Client: The target is an archaeal HIT family protein: MVEDECIFCKIVAGEIPSFKIYEDQNFVAFLDVFPVSEGHALIIPKTHYRWVWDLPNDLYAEYWIVAKKVAKFLQEKLSADFVQVYVEGSQISHAHIWLIPRVFGGSGINRMRFSSDEERMNFVKKAHEKIGILK

The starting minibinder is: QEQSAESFLRAFRLLIELAKPYNPEFEELYEELQEAVEKNGVNEEAVFYFMMAVQAAYQKDYEEVERLVEKLLEEIRRQ

In silico complex, binder last:
Amino acid sequence: MVEDECIFCKIVAGEIPSFKIYEDQNFVAFLDVFPVSEGHALIIPKTHYRWVWDLPNDLYAEYWIVAKKVAKFLQEKLSADFVQVYVEGSQISHAHIWLIPRVFGGSGINRMRFSSDEERMNFVKKAHEKIGILK
Amino acid sequence: QEQSAESFLRAFRLLIELAKPYNPEFEELYEELQEAVEKNGVNEEAVFYFMMAVQAAYQKDYEEVERLVEKLLEEIRRQ
């Protein structure tokens, strides 16, 4: 079900642009524009659920299979050491998880700081080009 | 991938509604944006500033929303 005031529903509908890296019948993944690391991505169900835990069991299992696939794709494309997973939901009321590619010995999970808007824009665009779209 | 002027303005209205209770000047920004978009259209840089402004609004960083919207207007008017 699409919610009129949900930004993620608008991204699914194509009304709000995103840096998509994966899309299938039930899910879409796209890059965060305030990343924690290069390739920080979100995966959301196309149907509006408030929480990850609200998905029906079959769709819930599929969600984590997709998360596994996208995480391995990110790790390969970015030569990351591992990918962290977080279930989020405190600010946007549409089920989503974070996938955060990491390097061993790195710092915590704070969002990256950039010296300019242009630097951030270029960083995200270059990450998108490097990753591409998982078929 | 391409954002039409109409689609962009509808999406921007959502951003204004998120921010308006904290700063009523955001309503006036919509009118300025509408005029600029009708005159000059929308470019890729403006779309990126919009994406950042949306995320800042959800983080309740309304000073950052205002800054990003001003940058967005600059990009549209630069044409």

Every structure and binding outcome here is a prediction, with no measurement behind it.

In the first trial, does Y58A weaken or strengthen the binder's grip?

Consultant: It strengthens the predicted grip, so this design becomes the reference, the running best on which trials build. In binder helix 3, Y58 lies against target I7 and I92. Alanine keeps only I92, while binder Y49 gains target M121 and binder V54 gains target I16. Removing the bulky ring may let the helix settle better.

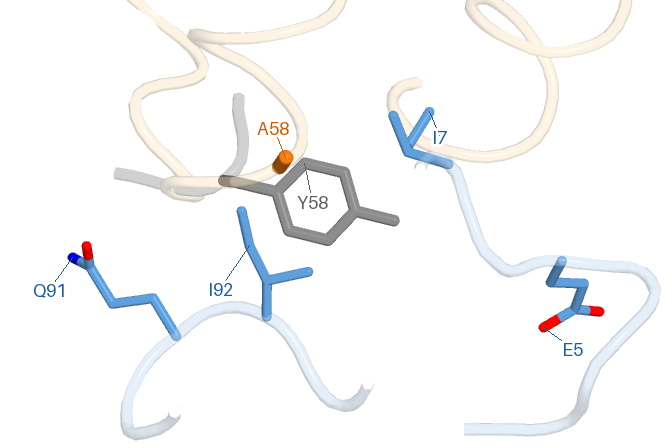
Y58A with target E5, I7, Q91 and I92, showing the old side chain in gray, the new in orange and target residues in blue. Each close-up shows one of several predicted models, with close polar atoms joined by dashes; the text counts only contacts that most of the models share.

Client: Good or bad for binding: E44Q?

Consultant: Bad, by prediction, so E44 stays. This helix 3 glutamate forms a salt bridge with target K125, whereas neutral glutamine finds no lasting partner. Binder Q55 also loses its hydrogen bond to target D32. The missing charge pair is a likely cause.

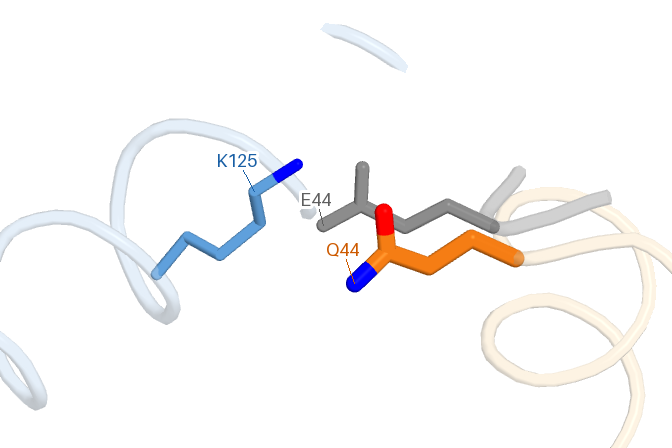
E44Q with target K125.

Client: Do A11D, L18P and F50Y disrupt association with the target?

Consultant: Yes, predicted association suffers greatly, and the reference stands. In helix 1, D11 pairs with target K10 but sits near the like charge of target E15, and P18 loses leucine's contact with target I7. In helix 3, Y50 keeps target P17 and adds I16. Proline may distort helix 1, though the trial cannot single it out.

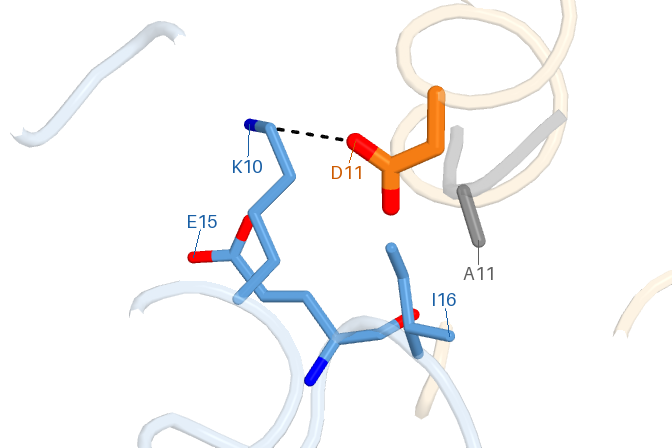
A11D with target K10, E15 and I16.

Client: Do V47L, Q59R and R67K make this a weaker binder?

Consultant: Yes, it is predicted to be weaker, so none is kept. In helix 3, L47 only grazes target P17, and R59 trades contact with target Q91 for possible repulsion from target R111. In helix 4, K67 loses the salt bridge to target D117, which binder K71 picks up. Binder Q55 also loses its bond to target D32.

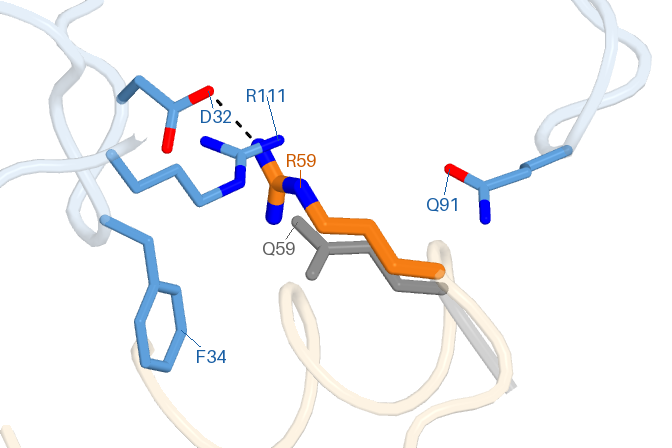
Q59R with target D32, F34, Q91 and R111.

Client: Is E64D harmful or helpful?

Consultant: Neither, as modelled, and the reference is unchanged. Either acid at this helix 4 position merely brushes target F34, so shortening it probably costs little. Elsewhere, binder L14 gains target E5 and I7, while binder V54 loses target I16.

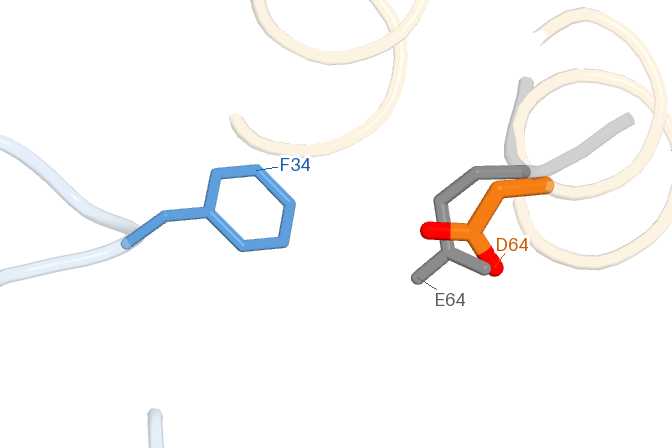
E64D with target F34.

Client: How's binding affected by Y49W?

Consultant: Very negatively in the prediction, so Y49 stays. This helix 3 tyrosine rests against target D117 and M121. Tryptophan keeps both and adds target E118, while the salt bridge to target K125 passes from binder E44 to E45. The larger ring may shift the helix, but the contacts do not explain so large a drop.

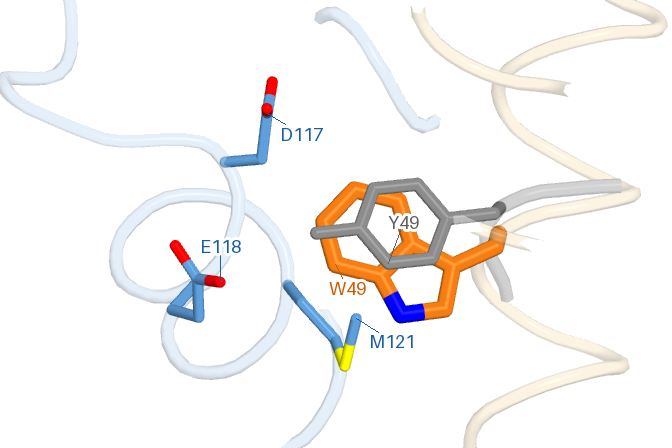
Y49W with target D117, E118 and M121.

Client: Do E44S, Q55L and Q59R weaken or strengthen the grip?

Consultant: They weaken the computed grip sharply and are dropped. All lie in helix 3. S44 loses the salt bridge to target K125, and R59 scarcely reaches target Q91. L55 still meets target F34 but cannot make glutamine's hydrogen bonds to target D32 and the V33 backbone. These polar losses plausibly add up.

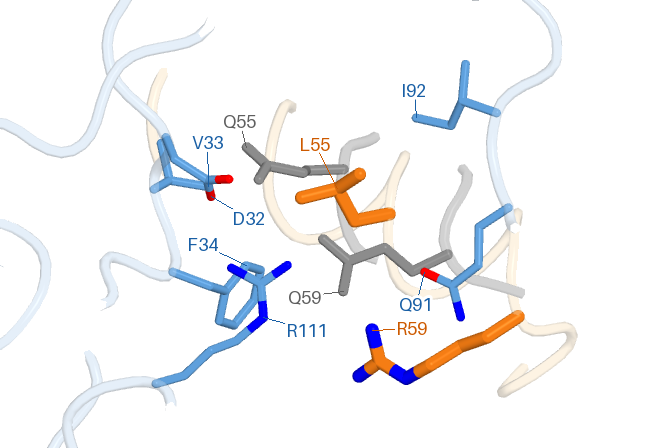
Q55L and Q59R with target D32, V33, F34 and Q91.

Client: Good or bad for binding: R67K alone?

Consultant: Bad, the prediction says, so R67 remains. Lysine again loses target D117, and binder K71 forms a salt bridge there instead. Arginine's longer reach and broad charged tip may suit this aspartate in a way the substitute pairing cannot match.

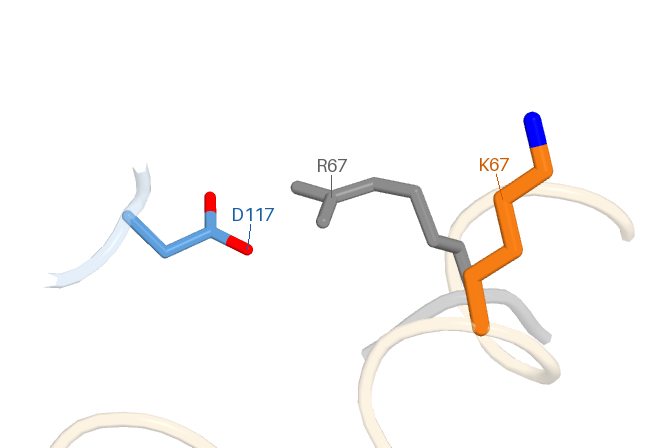
R67K with target D117.

Client: Do L18N, V54I and Q55E disrupt association?

Consultant: Yes, modelled association is badly disrupted, and the reference stands. Polar N18 leaves target I7, while I54 in helix 3 keeps target I7 but loses I16. E55 gains a salt bridge to target R111 but gives up the hydrogen bonds to target D32 and V33. The new charge pair apparently cannot offset the combined losses.

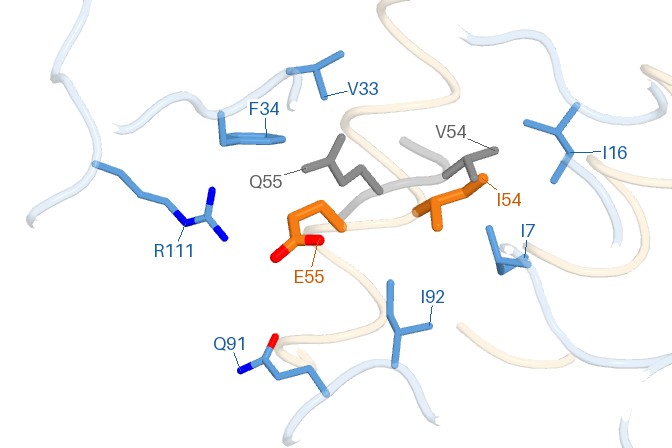
Q55E and V54I with target I7, I16, V33, F34 and R111.

Client: Do F50V, E64D and R67F make this a weaker binder?

Consultant: Yes, far weaker by prediction, so they are discarded. The binder cannot be placed reliably, leaving its new contacts unknown. In the reference, F50 touches target P17 and R67 pairs with target D117. Since E64D alone is neutral, suspicion falls on shrinking F50, removing R67's charge, or both.

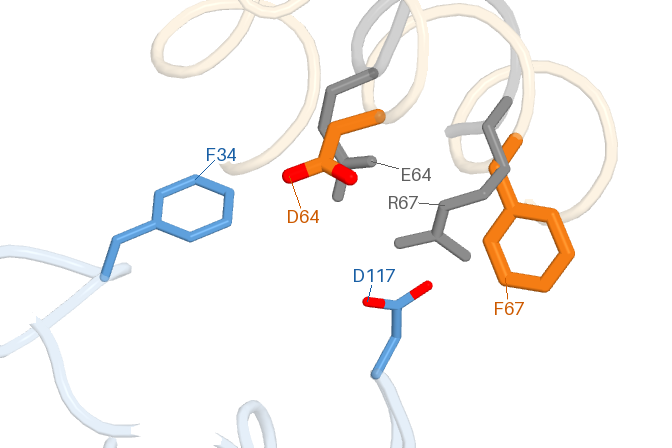
R67F and E64D with target F34 and D117.

Client: Is F48N harmful or helpful?

Consultant: Neither, as computed, and F48 stays. This helix 3 ring lies against target F19, V33, R120, M121 and V124. Asparagine retains only M121 but hydrogen-bonds to target K125, and binder Q55 gains a bond to the target's L31 backbone. Those bonds may make up for the lost packing.

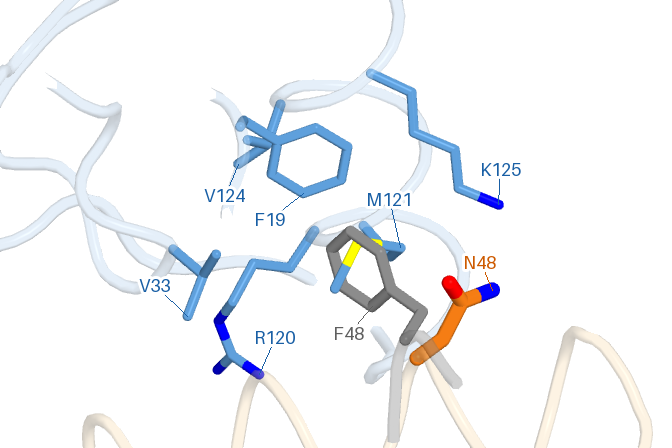
F48N with target F19, V33, R120, M121, V124 and K125.

Client: How's binding affected by Y49S?

Consultant: Predicted binding hardly changes, and the reference keeps Y49. Serine lets go of target D117 and M121, while binder M52 and K71 come against D117. Taken with Y49W, this suggests the position tolerates losing bulk better than gaining it.

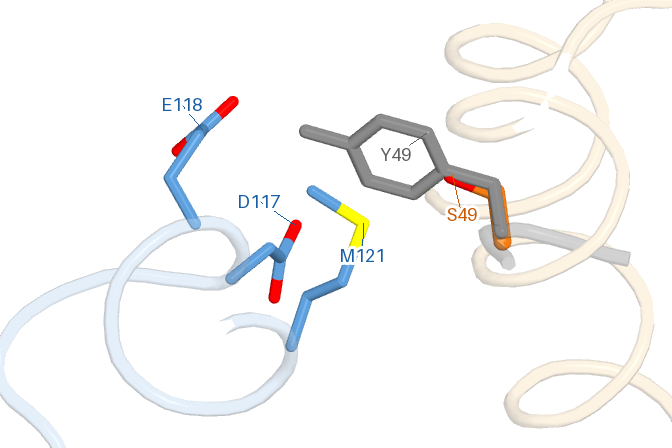
Y49S with target D117, E118 and M121.

Client: Do Q3M, L18F and A57Y weaken or strengthen the grip?

Consultant: They greatly strengthen the predicted grip, and this becomes the reference. Binder Q3, in a loop, and A57, in helix 3, have no stable partners, whereas M3 meets target P17 and Y57 meets target I7. F18 keeps I7 and spreads across target E5, C6 and K10. Broader nonpolar coverage probably helps, though no single mutation can take the credit.

Elsewhere, binder K60 reaches target Q91, and binder Q55 exchanges its bond to target D32 for one to the L31 backbone, so the D32 bond seems dispensable.

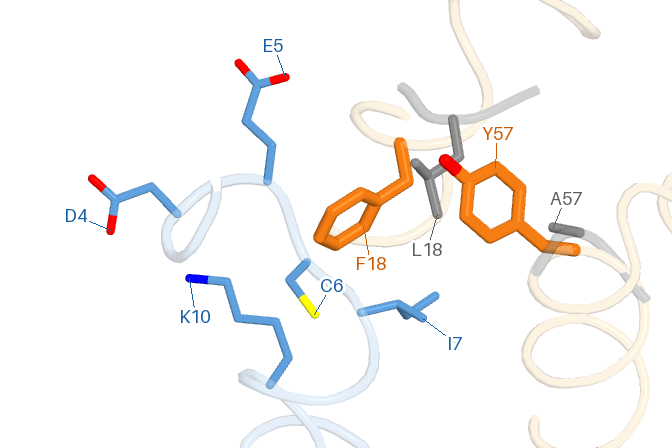
L18F and A57Y with target E5, C6, I7 and K10.

Client: Good or bad for binding: L15M, A56Y and K60D?

Consultant: Very bad, as modelled, and none carries forward. M15 in helix 1 loses a faint contact with target I7, while Y56 in helix 3 meets target F34, as alanine does. In the following loop, D60 loses lysine's packing against target Q91 and its hydrogen bond to that backbone. Binder F18 also slips off target C6 and I7. Both the lost bond and crowding by tyrosine could contribute.

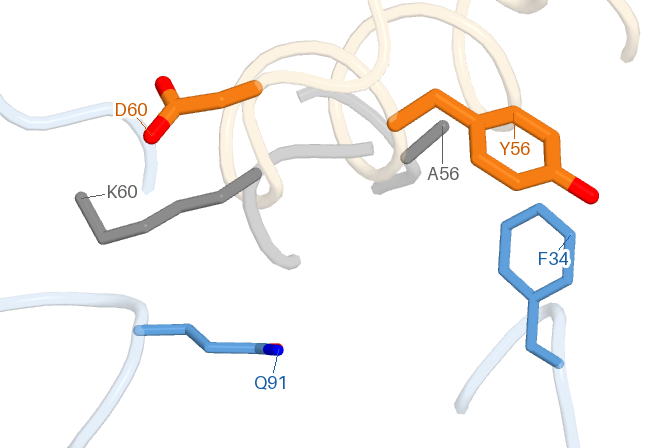
A56Y and K60D with target F34 and Q91.

Client: Do L14I and M51I disrupt association?

Consultant: No, predicted association improves, and both enter the reference. In helix 1, I14 keeps target K10 and I16 and adds E15. In helix 3, I51 keeps target P17 and F19 but releases S18. Isoleucine branches near the backbone and may fit this target loop more snugly, though either mutation could be responsible.

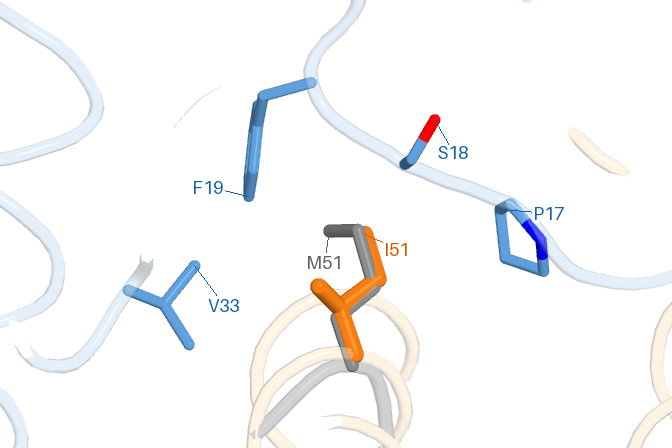
M51I with target P17, S18, F19 and V33.

Client: Do Q1N and F48N make this a weaker binder?

Consultant: No, predicted binding is about the same, so the reference stands. N48 keeps target M121 but loses F19, V124 and K125. At the binder's tip, N1 reaches target F19, where glutamine has no lasting contact, and binder I51 picks up target S18. These gains may balance the loss.

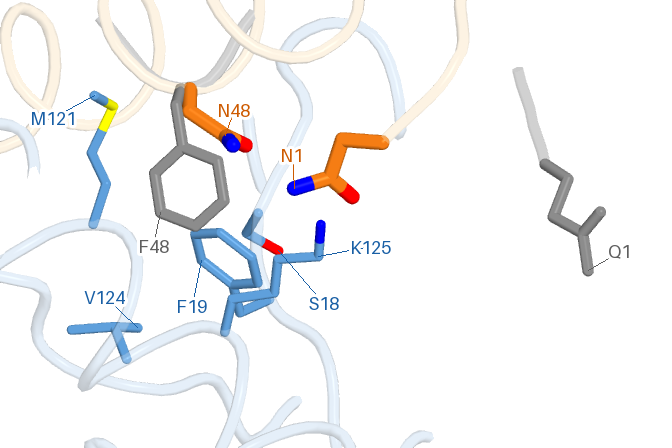
F48N and Q1N with target S18, F19, M121, V124 and K125.

Client: Which design is best overall?

Consultant: The one carrying Q3M, L14I, L18F, M51I, A57Y and Y58A. It is predicted to bind far better than the start, with a confidently modelled interface.

Its sequence is: QEMSAESFLRAFRILIEFAKPYNPEFEELYEELQEAVEKNGVNEEAVFYFIMAVQAYAQKDYEEVERLVEKLLEEIRRQ

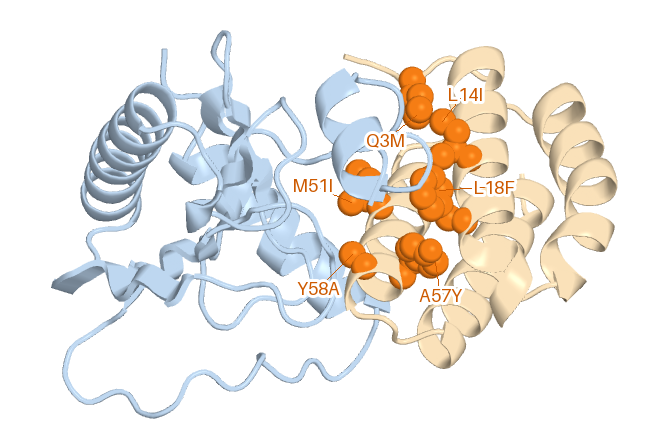
The final complex, with the target pale blue, the binder pale orange and side chains that differ from the start as orange spheres.

Client: What does this target want from a binder?

Consultant: The predictions favor nonpolar coverage of target I7, I16, P17 and F19. Binder F18 and Y57 supply rings near target I7, while binder M3, I14, F50, I51 and V54 cover the rest, though the evidence comes from grouped mutations. At binder position 58, small alanine is favored over tyrosine.

Around that patch, they favor an acid at binder 44 for target K125 and arginine at binder 67 for target D117. Less directly, they support binder Q55 and K60 as hydrogen-bond partners for the target's backbone.

Binder F48 and Y49 each tolerate a smaller polar replacement, so extensive contact need not mean importance. The predictions argue against tryptophan at 49, glutamine at 44 and lysine at 67. Grouped trials also warn against proline or asparagine at 18, arginine at 59, and replacing Q55 or K60.